# Substitutions in a nanobody directed at an ATP cone protein

The starting design is a 121-residue nanobody modelled against a largely helical face of an ATP cone domain-containing protein from *Thiolapillus* sp.

Target sequence: MKTIKRNGQVVEFDATKIEDAVKNCILDAEGLKAPGTTVDAANNSRIHEIARRITTLVVDTLKRRDRENVHIEDIQDQVELALMREGHHQYARA

Starting nanobody: QVQLVESGGGSVQAGGSLRLSCAASGVTESLTLVGWFRQAPGKQREFVAAIRRSSGNTYYADSVKGRFTITRDNAKNTMYLQMDSLKPEDTAVYYCNALSFKDLKLLGNYWGQGTQVTVSS

Folding the sequences together gives this model.
């Protein structure tokens, strides 16, 4: 499976980039990227677990389409959908 | 600054239908993904359905596929959930949720106050 970027460039599919993007989104949403902020071990473990779970859901969804090439916008759409579903669980208890 | 107001909840017998509305106001142009969640007493809030504002693509929880239909009217900033073939297990408070994303950054996460749906056997 390969990724089609917005400029039409075709690259190898890289799930680690999805996981990194999800982790960064969670850090931004929770205010944990501010200068001088440190993330304690419990929050770090939770964020990694959520990011791995979301990445797995996105990858499985894209693979079920059985397409050799995936547009970057489709990947972003699936990540955003998964964040919606998971974000509800995280923020509903606050 | 987005406000969401749900309406259309109520009581209905099993097999019946209800249509929920979610009216959005404020800076609604930034919304990218809107949907519905529900929470039954003593249970965690669960995803029901969502629609992507730009494409109109829809997504459903397996438990409601084929029975519920999410639609939107962007001109009215209103989203609808048509609920058909209702079952007692659909009884819950239904919440409208709207997200604003840009380049995988979550810029806004908005919730309504909820509307009660009760399905009696």
């Amino acid at each position: 499976m390969k990724t089609i970027k917005r400029n039409g460039q075709v690259v190898e599919f890289d799930a680690t980039k999805i996981e990194d993007a999800v982790k960064n989104c969670i850090l931004d949403a929770e205010g944990l990227k501010a200068p001088g902020t440190t993330v304690d071990a419990a929050n770090n473990s939770r964020i990694h677990e959520i990011a791995r779970r979301i990445t797995t859901l996105v990858v499985d969804t894209l693979k079920r389409r059985d397409r050799e090439n995936v547009h970057i916008e489709d990947i972003q759409d699936q990540v955003e959908l998964a964040l919606m579903r998971e974000g509800h669980h995280q923020y509903a208890r606050a | 600054q987005v406000q969401l107001v749900e309406s259309g909840g109520g009581s209905v017998q099993a097999g019946g239908s209800l249509r929920l509305s979610c009216a959005a106001s404020g800076v609604t142009e930034s919304l990218t993904l809107v949907g519905w969640f529900r929470q039954a007493p003593g249970k965690q809030r669960e995803f029901v359905a969502a629609i992507r504002r730009s494409s109109g693509n829809t997504y459903y929880a397996d438990s409601v596929k084929g029975r519920f239909t999410i639609t939107r009217d962007n001109a009215k900033n209103t989203m609808y959930l048509q609920m058909d073939s209702l079952k007692p297990e659909d009884t819950a408070v239904y919440y409208c949720n709207a997200l604003s994303f840009k380049d995988l950054k979550l810029l806004g996460n908005y919730w309504g106050q909820g509307t009660q749906v009760t399905v009696s056997s």

Numbering is sequential along each chain, not by antibody convention. The nanobody's Leu33, Phe37, Ala50, Asn97 and Leu99 gather around target Met84. In CDR2, Arg52 forms salt bridges with target Asp77 and Glu80, while CDR3 lays Phe101 and Leu104 along the helices. All structures and changes in binding described here are computational predictions, unconfirmed by experiment. Each mutant is built on and compared with the baseline, the best design up to that point.

## Y59K

Tyr59 in CDR2 rests against target Leu81. Lysine here is expected to hurt binding severely. The mutant cannot be placed reliably, perhaps because a flexible, charged chain covers leucine less well than a ring does.

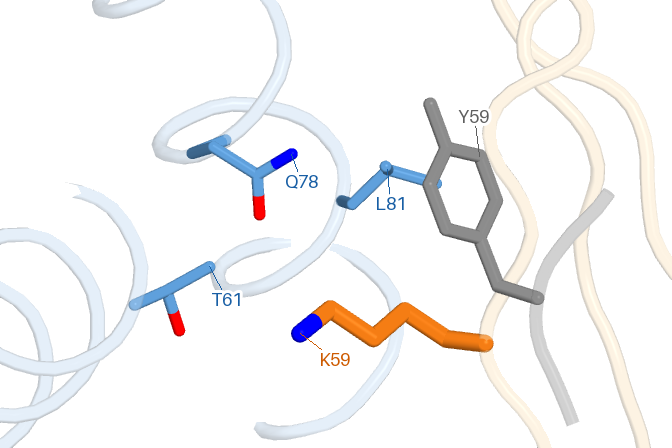
Y59K near target Thr61, Gln78 and Leu81, with the old side chain gray, the new one orange and target residues blue. These views use one predicted model apiece and draw its polar contacts as dashes; the discussion ignores those that don't recur across predictions.

## N97Y

Asn97 in CDR3 touches target Met84. Substituting tyrosine is expected to hurt. No dependable binding mode emerges, and the ring may be too large for this space.

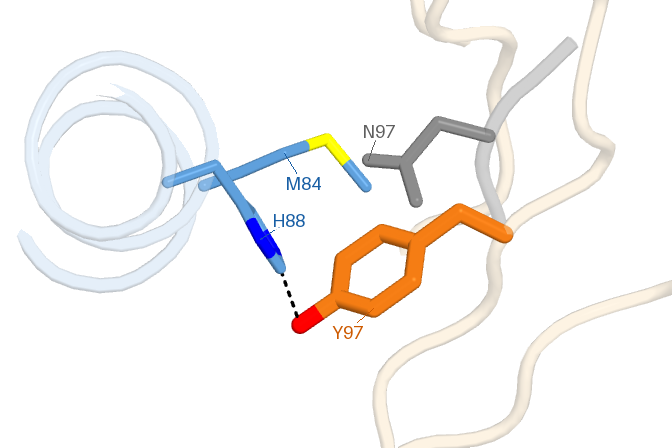
N97Y beside target Met84 and His88.

## L99F

Leu99 in CDR3 also contacts target Met84. Phenylalanine is expected to help, and this mutant becomes the baseline. The ring reaches target Glu80, Leu83 and Met84, probably covering the helix more fully. Nanobody Thr32 also gains a hydrogen bond to Glu80, although Ala50 and Asn97 ease away from target Met84.

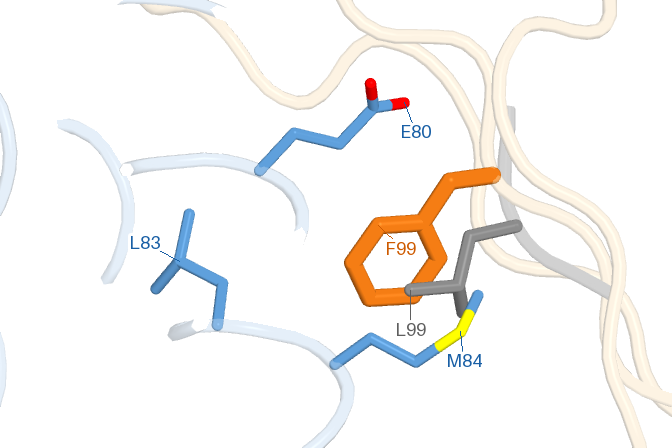
L99F with target Glu80, Leu83 and Met84.

## L33A/A50F

Leu33 in CDR1 lies against target Glu80, Leu81 and Met84, while Ala50 in CDR2 only grazes Met84. Together, these substitutions are expected to hurt greatly. The complex becomes uncertain. Lost leucine contacts or crowding by phenylalanine could each be responsible.

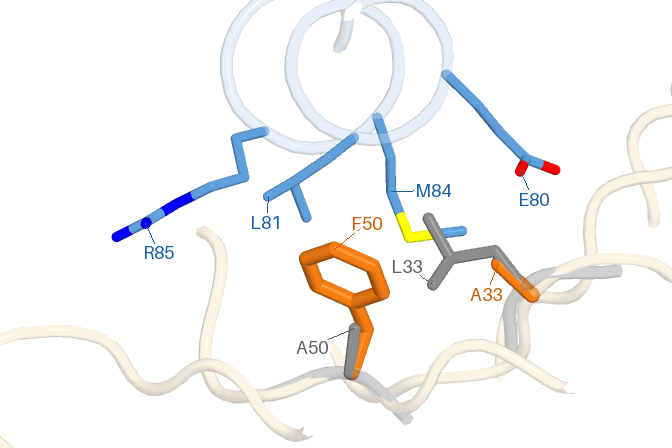
L33A/A50F overlaid on the baseline pose, near target Glu80, Leu81, Met84 and Arg85.

## T32A

Thr32 in CDR1 hydrogen-bonds to target Glu80. The change to alanine is expected to hurt. The bond disappears and nanobody Phe99 and Phe101 lose contacts, despite gains elsewhere, suggesting that the hydroxyl helps seat both rings.

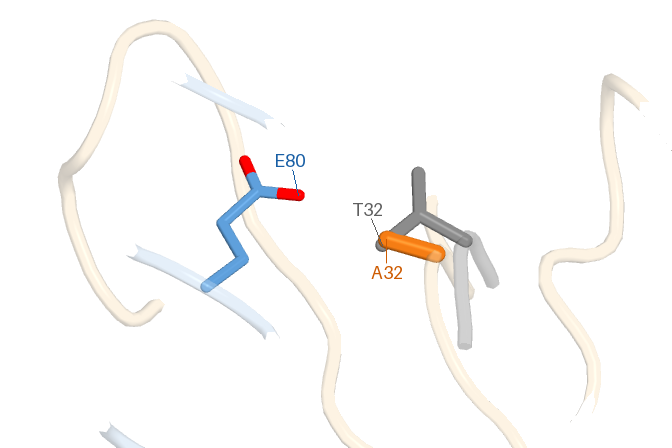
T32A beside target Glu80.

## L104P/K105R

In CDR3, Leu104 contacts target Ala21, Gln76 and Val79 and makes a backbone hydrogen bond to Gln76; its neighbour Lys105 brushes target Cys25. This pair is expected to hurt badly. No reliable pose results. Proline lacks an amide hydrogen and may distort the loop, but its effect cannot be separated from the arginine's.

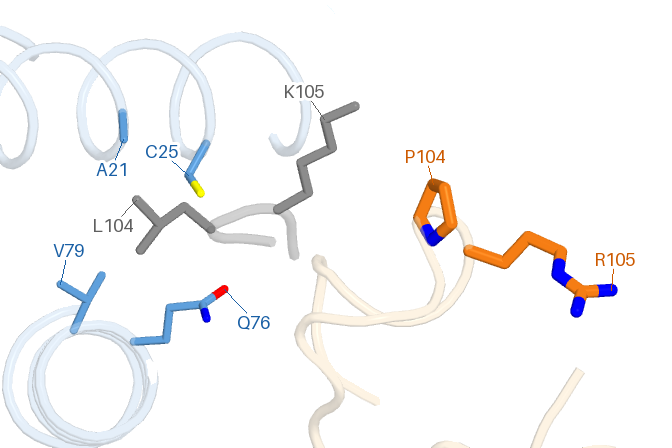
L104P/K105R overlaid on the baseline pose, near target Ala21, Cys25, Gln76 and Val79.

## D103N

Asp103 in CDR3 forms a salt bridge with target Arg6 and a backbone hydrogen bond to Gln76. Asparagine is expected to make little difference and is not retained. It keeps the backbone bond and hydrogen-bonds to Arg6, so the charge appears dispensable.

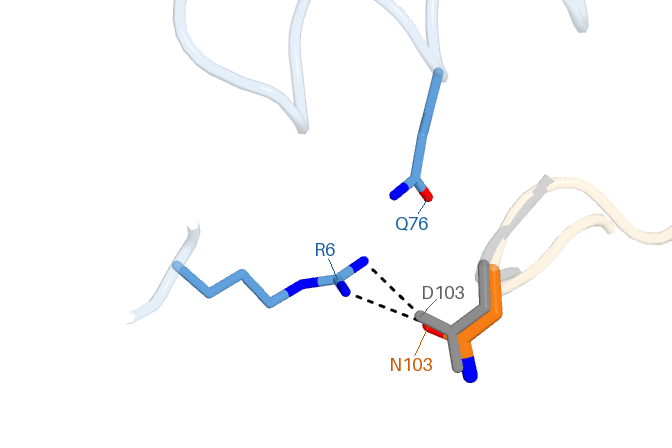
D103N with target Arg6 and Gln76.

## T32P

Proline replaces nanobody Thr32, the hydrogen-bond partner of target Glu80. It is expected to hurt severely. Pro32 makes no persistent target contact, and nanobody Leu104 loses its backbone bond to target Gln76. Beyond removing the hydroxyl, as alanine does, proline probably strains CDR1.

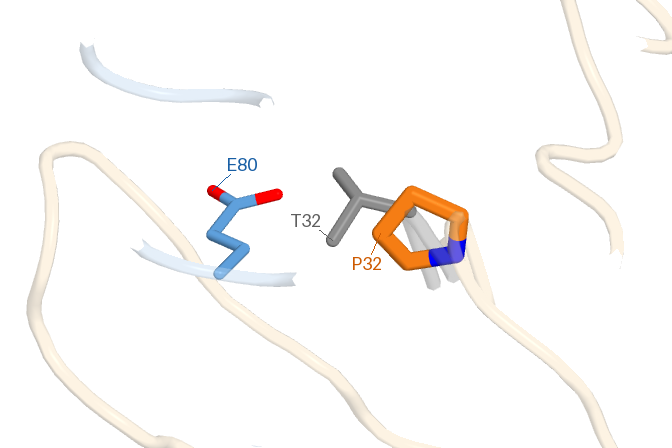
T32P beside target Glu80.

## L33Y/F101L

Nanobody Leu33 meets target Glu80, Leu81 and Met84, and Phe101 in CDR3 spans target Gln76, Val79, Glu80 and Leu83. Changing both is expected to hurt greatly. The mutant has no well-defined placement, possibly because one site is overfilled and the other underfilled.

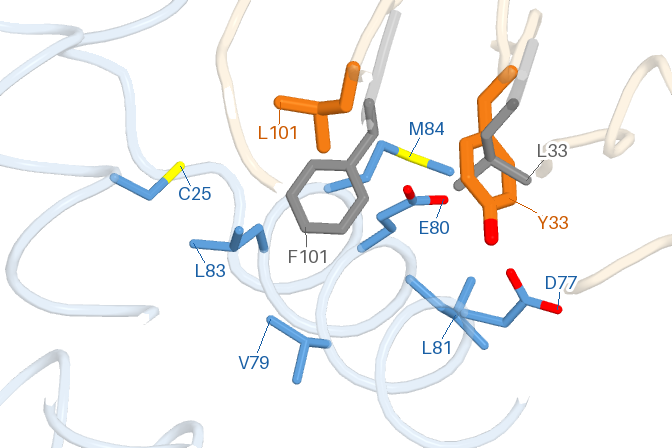
L33Y/F101L among target Val79, Glu80, Leu81, Leu83 and Met84.

## R52N/F101N

Nanobody Arg52 pairs with target Asp77 and Glu80, while the Phe101 ring of CDR3 covers the same helix. Two asparagines are expected to hurt badly. The docking is unresolved. These short, neutral amides can supply neither salt bridges nor a broad nonpolar face, and either loss might matter.

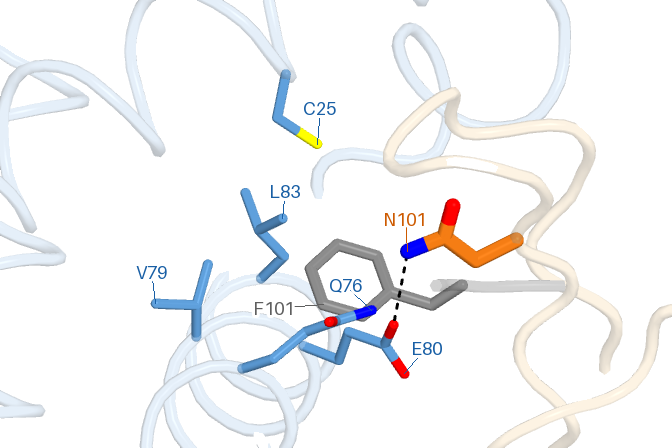
F101N near target Gln76, Val79, Glu80 and Leu83.

## L104F

Leu104 in CDR3 sits against target Ala21, Gln76 and Val79. Enlarging it to phenylalanine is expected to help, and the substitution joins L99F in the baseline. The ring preserves those contacts and the backbone bond while adding target Ile72 and Ile75, apparently filling a hydrophobic patch that leucine only partly covers.

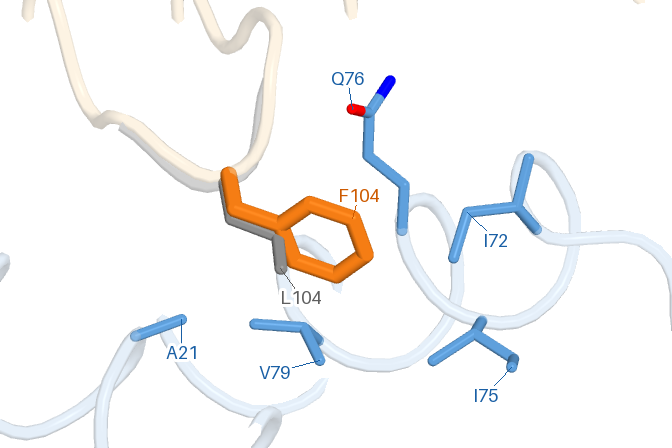
L104F with target Ala21, Ile72, Ile75, Gln76 and Val79.

## V34M

Val34 in CDR1 has no consistent contact with the target. Binding is expected to be essentially unchanged with methionine, so the baseline stands. The longer chain merely skims target Met84, suggesting a peripheral position.

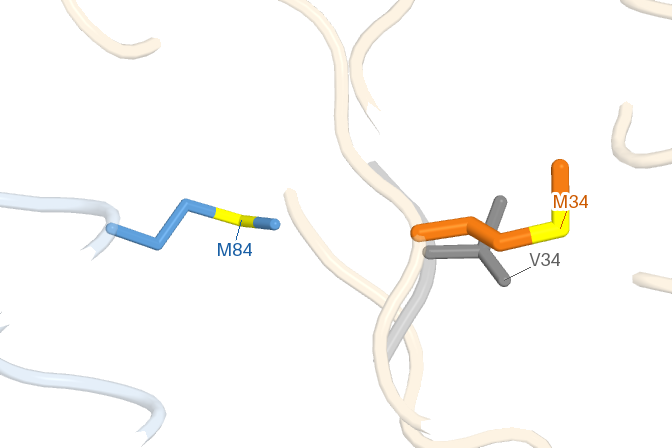
V34M near target Met84.

## N97S/N109Y

In CDR3, Asn97 now only grazes target Met84, and Asn109 hydrogen-bonds to the backbone of target Tyr91. The pair is expected neither to help nor to hurt, and is not kept. Ser97 remains marginal, while Tyr109 contacts target Ala29 and Tyr91 and bonds to the Ala29 backbone instead. Nanobody Phe99 and Trp111 also reach Tyr91. The contacts do not explain why no benefit follows.

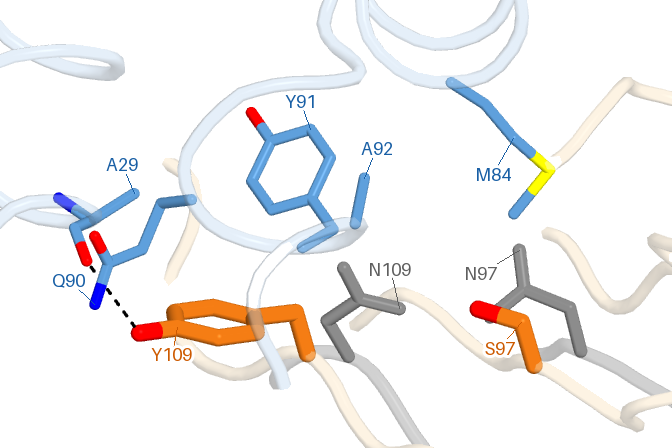
N97S/N109Y near target Ala29, Met84 and Tyr91.

## S54R/N109I

Ser54 in CDR2 makes no lasting target contact, whereas nanobody Asn109 bonds to the backbone of target Tyr91. This combination is expected to help, and both substitutions enter the baseline. Arg54 likewise finds no steady partner, while Ile109 trades the hydrogen bond for packing against Tyr91. Nanobody Arg45, Phe99 and Leu106 gain contacts with target Ala92, Tyr91 and Leu83, respectively. Better nonpolar coverage is a plausible cause, although neither substitution is tested alone.

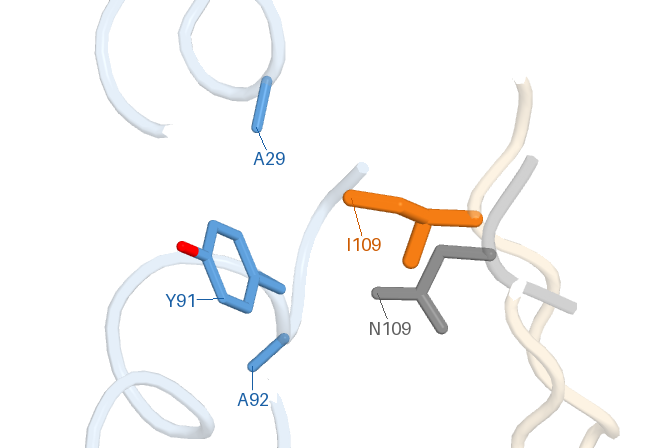
N109I with target Ala29, Tyr91 and Ala92.

## L33F

Leu33 in CDR1 still nestles among target Glu80, Leu81 and Met84. Phenylalanine is expected to hurt severely. No trustworthy complex is obtained. Alongside the paired alanine and tyrosine mutants, this suggests a space closely matched to leucine.

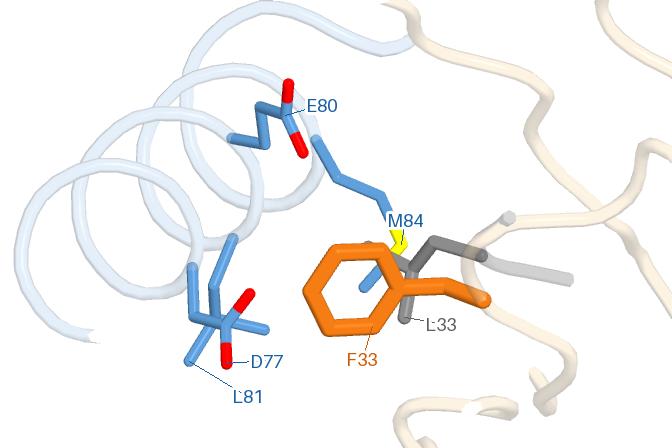
L33F near target Asp77, Glu80, Leu81 and Met84.

## F101E

Phe101 in CDR3 covers target Gln76, Val79, Glu80 and Leu83. Introducing glutamate is expected to hurt greatly. The pose is uncertain, as in both double mutants lacking this ring. The likely cost is lost hydrophobic contact, perhaps compounded by repulsion from Glu80.

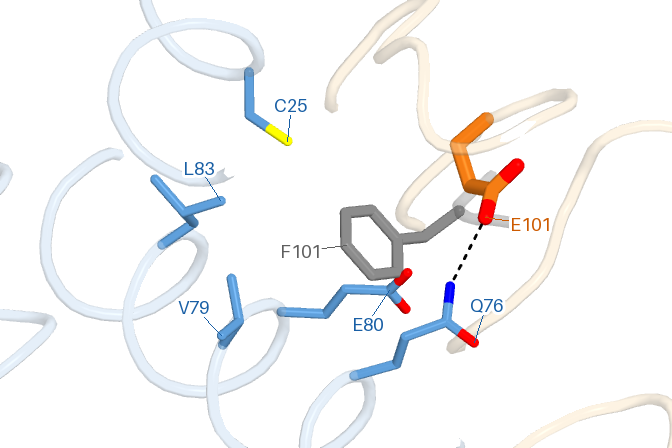
F101E near target Gln76, Val79, Glu80 and Leu83.

## Y59V

Valine replaces nanobody Tyr59, which leans on target Leu81. The substitution is expected to hurt badly. Val59 touches target Leu81 and Arg85, but nanobody Phe99 and Phe101 lose contacts. Since lysine also fares poorly here, the tyrosine ring may help orient the whole nanobody.

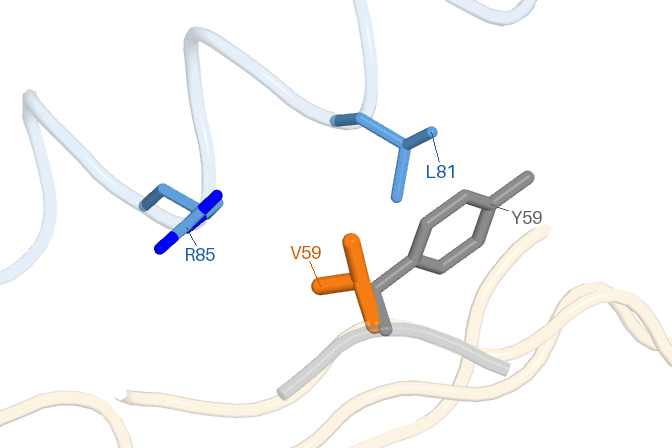
Y59V beside target Leu81 and Arg85.

## S54R/L99F/L104F/N109I

The best design carries these four substitutions. Its interface is modelled with confidence, and it is predicted to bind far better than the starting nanobody.

Final sequence: QVQLVESGGGSVQAGGSLRLSCAASGVTESLTLVGWFRQAPGKQREFVAAIRRRSGNTYYADSVKGRFTITRDNAKNTMYLQMDSLKPEDTAVYYCNAFSFKDFKLLGIYWGQGTQVTVSS

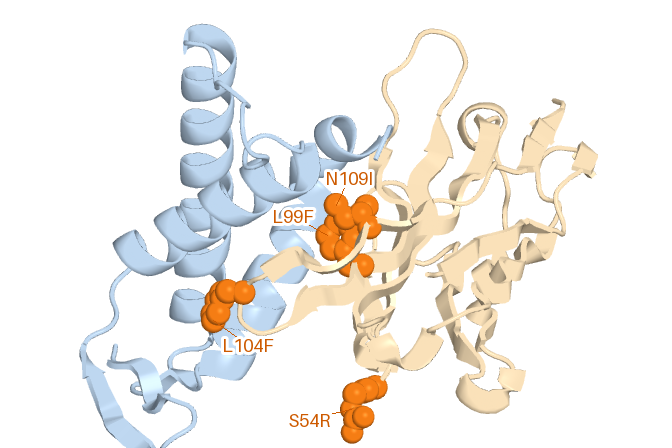
The final complex, with the target pale blue, the nanobody pale orange and the substituted side chains as orange spheres.

The predictions favor broad hydrophobic coverage of the target from Ile72 to Tyr91. On the nanobody, this means phenylalanines at 99, 101 and 104, leucine at 33 and tyrosine at 59, with framework Phe37 and Phe47 against target Met84. Isoleucine at 109 is favored in combination with Arg54. Polar contacts complete the interface: nanobody Thr32 offers a hydroxyl to target Glu80, and Arg52 offers a positive charge to target Asp77 and Glu80. Nanobody position 103 accepts either aspartate or asparagine.

Added bulk is favored where it reaches more target surface, as at nanobody positions 99 and 104. The predictions argue against aromatic rings at 33 or 97, loss of the rings at 59 or 101, and alanine or proline at 32. Proline at 104 is also suspect, although that evidence comes only from a double mutant.